# Nanobody variants against a Pseudoalteromonas UrcA family protein

The target is a UrcA family protein from Pseudoalteromonas: MKKMIILIASVISIGYYLNAKASQSSFKKETEVKTFSDIYYKIETSSVSIDEIIIGATEFALTMCADRSYQEALGNTVQSCNHHFKMTKDRCASYLIKNSQRFYKDKTKVTLLTERFINCVS

The starting nanobody, numbered sequentially along its chain: EVQLVESGGGLVQPGRSLTLSCAASGFTLSEVPMGWYRQAPGKQRELVAAIALSIIKYADSVKGRFTISRDNAKNSIYLQMNSLRPEDTALYYCARHRSSGGSAFYVWGQGTQVTVSS

All structures and effects described here are computed predictions, and none has been checked by experiment.

## CDR2 and nearby CDR1

What is the net effect on binding when the starting design, our first reference, takes p.Leu53Trp and p.Ser100Ile? Binder Leu53 in CDR2 rests against target Phe36, Thr111, Thr114 and Glu115, while Ser100 in CDR3 grazes target Thr35 and Glu59.

A net loss is predicted, and the design cannot be placed reliably on the target. Tryptophan may be too bulky for the space leucine fills, though either swap could be responsible.

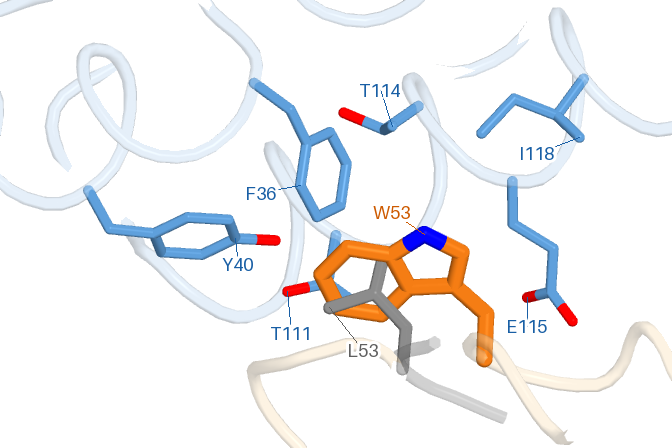
The p.Leu53Trp site, with the old side chain gray, the new one orange and target residues, including Phe36, Thr111 and Glu115, blue. Dashes in these pictures mark polar contacts in a single prediction; the text goes by what most predictions agree on, which may be fewer bonds.

What is the expected effect of p.Lys57Phe, given that binder Lys57 in CDR2 lies against target Tyr70?

It is expected to diminish binding. A phenyl ring is a plausible partner for tyrosine, but with no dependable model of this complex, contacts cannot explain the loss.

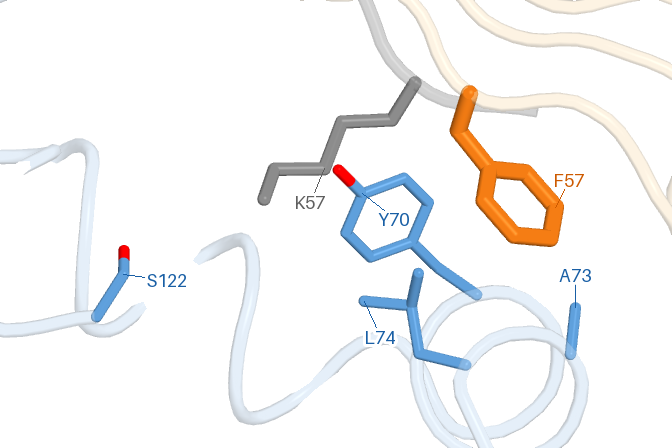
The p.Lys57Phe site beside target Tyr70, Ala73, Leu74 and Ser122.

Briefly, what does p.Pro33Leu do to binding, where the CDR1 proline touches target Phe60?

It has essentially no predicted effect, so the reference stays. Leu33 meets target Met64 instead, binder His97 and Ser99 gain contact with target Thr63, and binder Ala104 reaches target Ala66. These gains may simply offset the contact given up at Phe60.

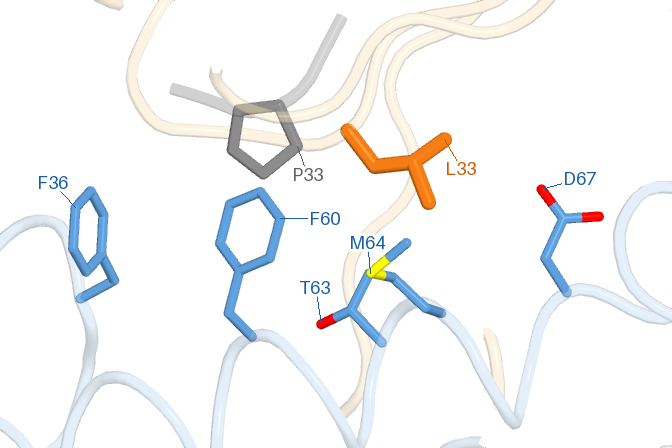
The p.Pro33Leu site with target Phe60, Thr63 and Met64.

Does p.Ser54Tyr leave the target bound more firmly than the reference does? Binder Ser54 hydrogen-bonds to target Glu115 through both backbone and side chain.

No, less firmly in the prediction, and the binder's placement is uncertain. Serine's hydroxyl sits close to the backbone, and tyrosine probably cannot reproduce that compact grip on a carboxylate.

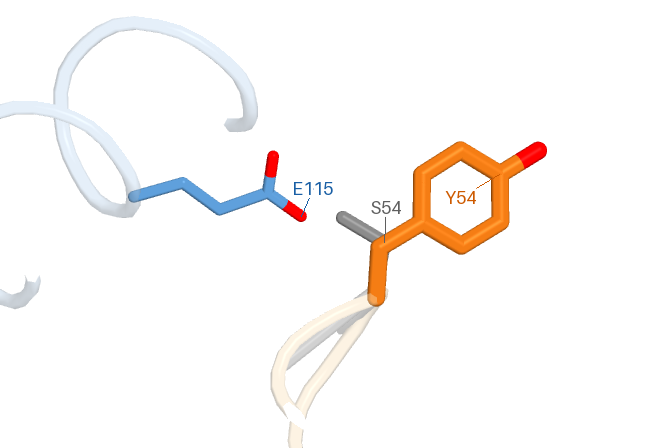
The p.Ser54Tyr variant laid onto the earlier design's pose, beside target Glu115.

What is the net effect of p.Ile55Pro, which replaces a CDR2 side chain lying against target Ile118?

The computed result is a net loss in binding, with no trustworthy bound structure. Proline restricts the backbone and removes its amide hydrogen, so it may distort the loop carrying binder Leu53 and Ser54. The starting design remains the reference.

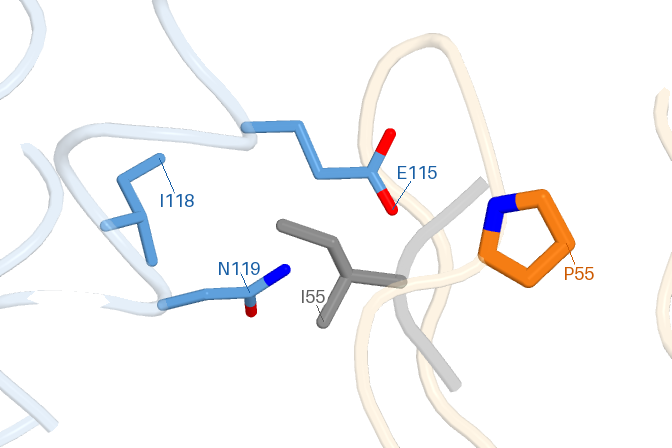
The p.Ile55Pro site near target Glu115, Ile118 and Asn119.

## CDR1 and CDR3

What should we expect from p.Glu31Asn with p.Phe105Lys? Binder Glu31 in CDR1 touches target Tyr40 and forms a salt bridge with target Lys107, whereas Phe105 in CDR3 has no lasting contact.

Binding is expected to stay about the same, and neither swap is kept. Asn31 lacks the salt bridge but touches target Ser37 and Tyr40, and Lys105 makes no consistent contact. Binder Leu47 gains a backbone hydrogen bond to target Ser69, and binder Ala52 meets target Phe36, perhaps compensating for the lost charge pair.

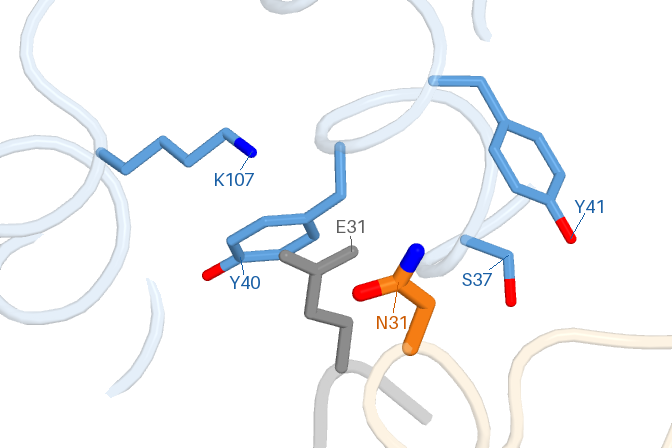
The p.Glu31Asn site with target Ser37, Tyr40 and Lys107.

In short, how do the CDR3 swaps p.Ser99Tyr and p.Ser103Glu affect binding? Binder Ser99 only brushes target Thr35, Ser37 and Glu59, and binder Ser103 has no regular partner.

They improve predicted binding, and this design becomes the reference. Tyr99 lies against target Leu62 and Thr63, while Glu103 finds no stable contact. Binder Glu31 gains a hydrogen bond to target Ser37, and binder Pro33 reaches Thr63. The ring plausibly covers helix surface that serine cannot, but the contributions of the two swaps are not separated.

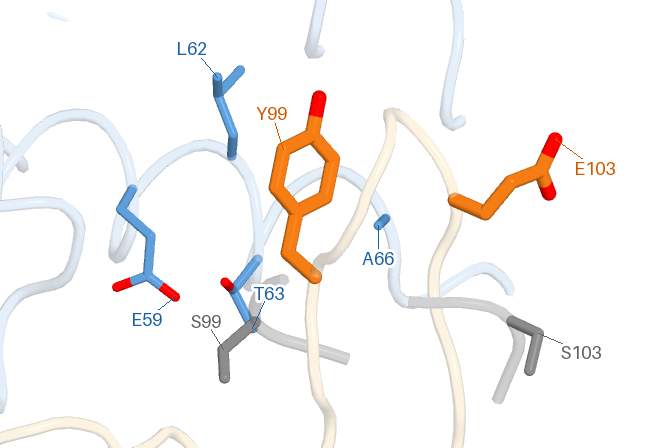
The p.Ser99Tyr and p.Ser103Glu sites, with the old binder laid onto the new pose, near target Leu62, Thr63 and Ala66.

Is the target held more firmly after p.Glu31Asn and p.Val32Tyr? Binder Glu31 now hydrogen-bonds to target Ser37 and touches Tyr40, while binder Val32 skims target Phe60.

No, the modelled hold is weaker, and no clear binding arrangement emerges. Asn31 appears in an earlier neutral pair, so crowding by Tyr32 is a reasonable suspicion, although the reference has changed since then.

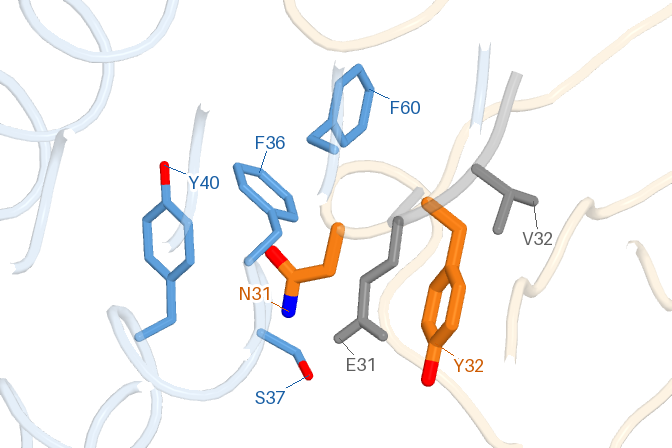
The p.Glu31Asn and p.Val32Tyr sites with target Ser37, Tyr40 and Phe60.

## CDR2 and binder position 31

What is the net effect of altering the reference with p.Ala52Ser and p.Ser54Thr? Binder Ala52 nestles against target Phe60 and Met64, and binder Ser54 hydrogen-bonds to target Glu115.

A large net loss in binding is predicted, leaving no reliable contacts to inspect. Serine brings a hydroxyl to a nonpolar patch, and threonine's extra methyl could disturb the bonding to Glu115. Either small change, or both, might be costly.

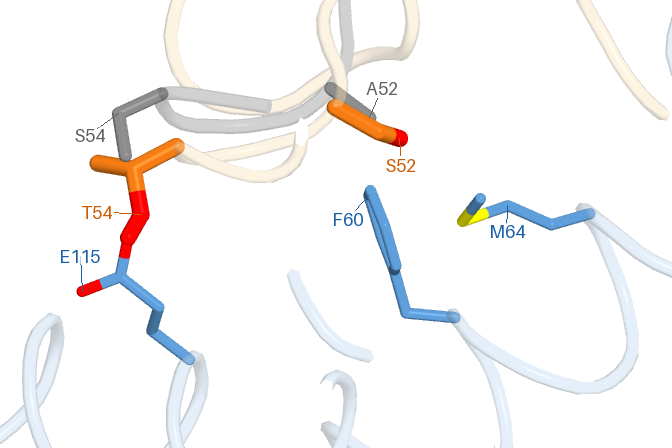
The p.Ala52Ser and p.Ser54Thr sites with target Phe60, Met64 and Glu115.

What is the expected effect of p.Glu31Asn together with p.Lys57Arg? The binder's glutamate contacts target Ser37 and Tyr40, and its lysine leans on target Tyr70.

The pair is expected to weaken binding, and the geometry of the complex is unresolved. Arginine keeps the charge but has a broader tip, while asparagine is shorter than glutamate and neutral. Which difference matters is unclear.

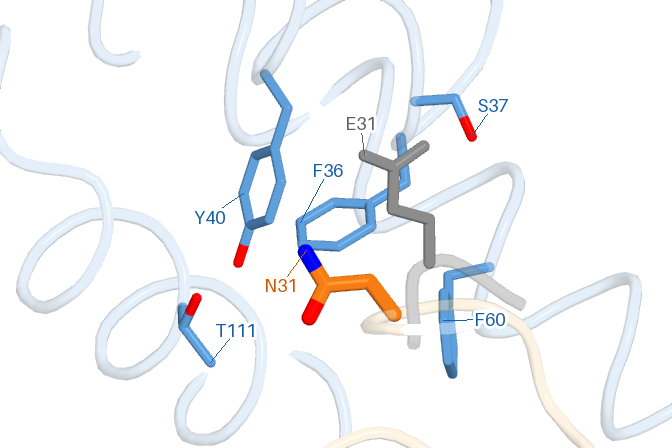
The p.Glu31Asn site, with the variant laid onto the earlier design's pose, near target Phe36, Ser37 and Tyr40.

Briefly, what about p.Glu31Arg alone, reversing the charge of the binder residue at target Ser37 and Tyr40?

It impairs predicted binding, so the reference is unchanged. Arg31 still touches Tyr40 and makes a backbone hydrogen bond to Ser37, but its positive charge sits near target Lys107, where repulsion is likely. Elsewhere, binder Ile55 meets target Glu115, and binder Ala52 loses target Met64.

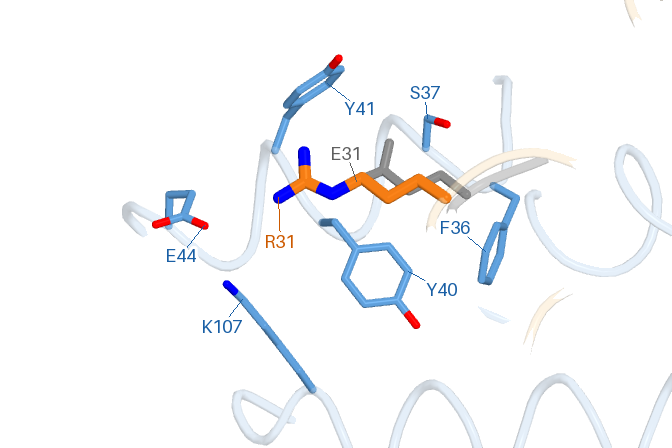
The p.Glu31Arg site with target Ser37, Tyr40, Glu44 and Lys107.

Does p.Lys57Phe, made this time in the reference carrying Tyr99 and Glu103, leave the target more firmly bound? Binder Lys57 still rests on target Tyr70.

Yes, more firmly according to the prediction, and this is the new reference. Phe57 keeps Tyr70 and extends to target Ala73 and Leu74, a largely nonpolar patch that should suit a ring. The same swap fares worse in the starting design, so its value depends on the CDR3 swaps, which perhaps settle the binder where the ring can fit.

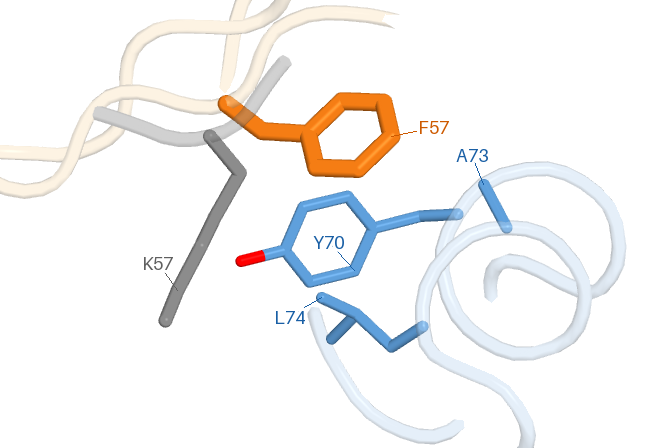
The p.Lys57Phe site with target Tyr70, Ala73 and Leu74.

## CDR3 around target Asp67

What is the net effect of p.His97Val, where the CDR3 histidine sits against target Thr63 and Asp67?

A net gain in binding is predicted, and Val97 joins the reference. It touches the same target residues, so contacts alone do not explain the gain. The compact, branched side chain may fit more easily or steady the base of the loop.

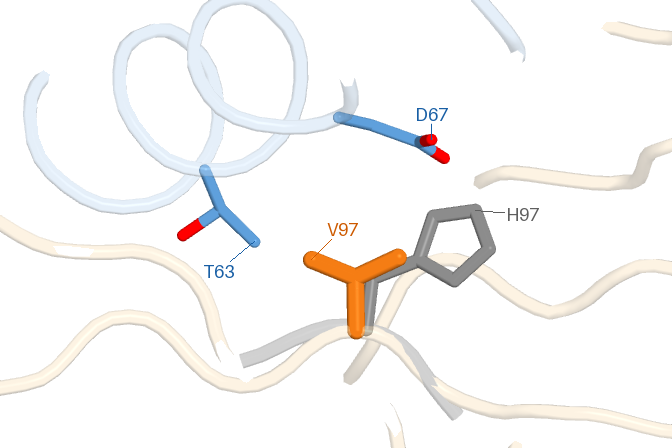
The p.His97Val site beside target Thr63 and Asp67.

What is expected of p.Val97Ser with p.Tyr106Gln? Binder Val97 touches target Thr63 and Asp67. Binder Tyr106 lies against Asp67 and hydrogen-bonds to it and to the backbone of target Arg68 and Ser69.

Binding is expected to diminish, so neither swap is kept. Ser97 and Gln106 each hydrogen-bond to Asp67, but the packing at both positions and the bonds to the target backbone disappear. Binder Tyr99 also loses target Ala66. Polar partners for Asp67 apparently cannot replace that close fit.

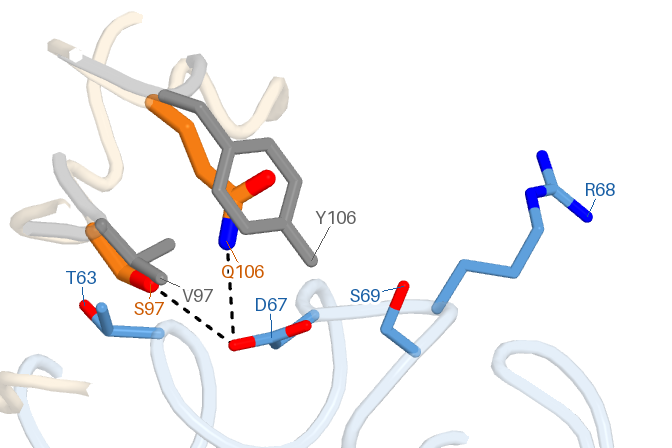
The p.Val97Ser and p.Tyr106Gln sites with target Thr63, Asp67, Arg68 and Ser69.

## The target's aromatic residues

What does p.Glu31Tyr do to binding? Binder Glu31 hydrogen-bonds to target Ser37 and rests against both it and Tyr40.

It greatly impairs predicted binding, and Glu31 stays. Tyr31 touches both target residues but lacks the hydrogen bond. That loss, added bulk and the removal of negative charge near target Lys107 may all contribute, though the contacts hardly explain so large a drop.

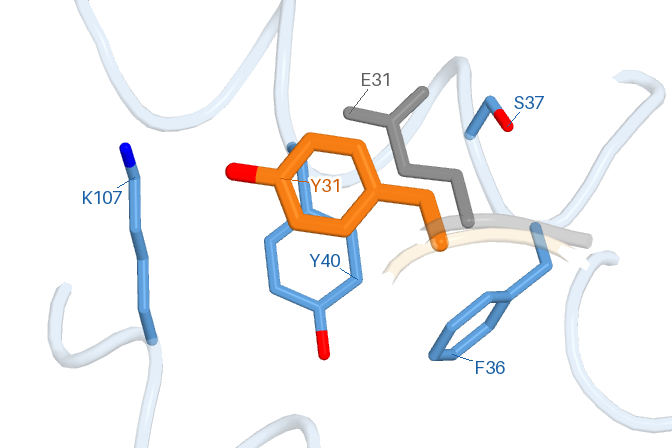
The p.Glu31Tyr site with target Ser37, Tyr40 and Lys107.

Do p.Ala50Leu and p.Leu53Tyr give a firmer hold than the reference? Binder Ala50 touches target Tyr70, and binder Leu53 sits among target Phe36, Phe60, Thr111, Thr114 and Glu115.

No, the predicted hold is far weaker, with no credible placement of the binder. Both swaps enlarge side chains already in contact with the target, so crowding is likely, but neither can be singled out.

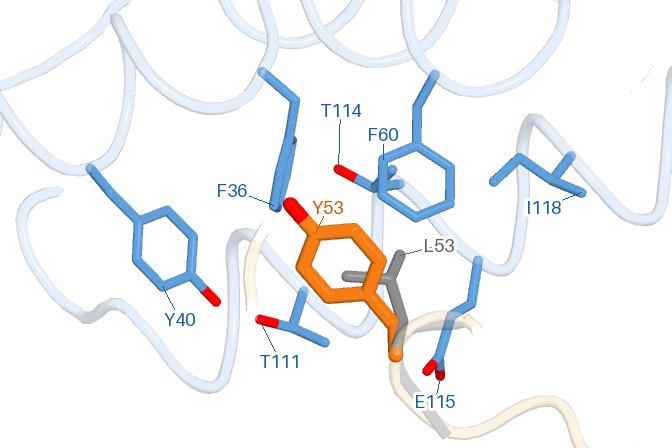
The p.Leu53Tyr site, with the variant laid onto the earlier design's pose, among target Phe36, Phe60, Thr111 and Glu115.

## The whole interface

Which design ranks highest?

The one carrying p.Lys57Phe, p.His97Val, p.Ser99Tyr and p.Ser103Glu. It is predicted to bind far better than the start, and its interface is modelled with confidence.

Its sequence is: EVQLVESGGGLVQPGRSLTLSCAASGFTLSEVPMGWYRQAPGKQRELVAAIALSIIFYADSVKGRFTISRDNAKNSIYLQMNSLRPEDTALYYCARVRYSGGEAFYVWGQGTQVTVSS

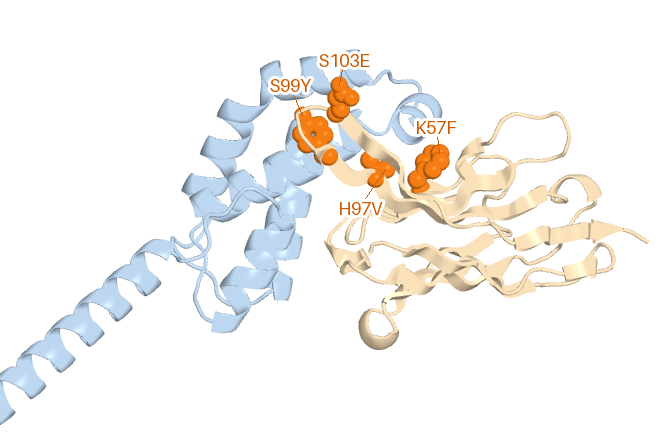
The final complex, with the target pale blue, the binder pale orange and side chains that differ from the start as orange spheres.

What does this target want from a binder?

The predictions favor close packing along the target's surface from Phe60 to Leu74. On the binder, that means compact Val97 against target Thr63 and Asp67, aromatic Tyr99 over target Leu62, Thr63 and Ala66, and Tyr106 combining packing with hydrogen bonds around target Asp67. Binder Phe57 suits target Tyr70, Ala73 and Leu74, but is favored only with Tyr99 and Glu103 present.

They also favor retaining the binder's small Ala50 and Ala52, aliphatic Leu53, Ser54 for bonding to target Glu115, and acidic Glu31 beside target Ser37 and Tyr40. They disfavor arginine or tyrosine at binder position 31, tyrosine at 54 and proline at 55. On the less certain evidence of paired swaps, they also argue against large rings at 32 and 53, added bulk at 50, serine at 52 with threonine at 54, and smaller polar replacements at 97 and 106.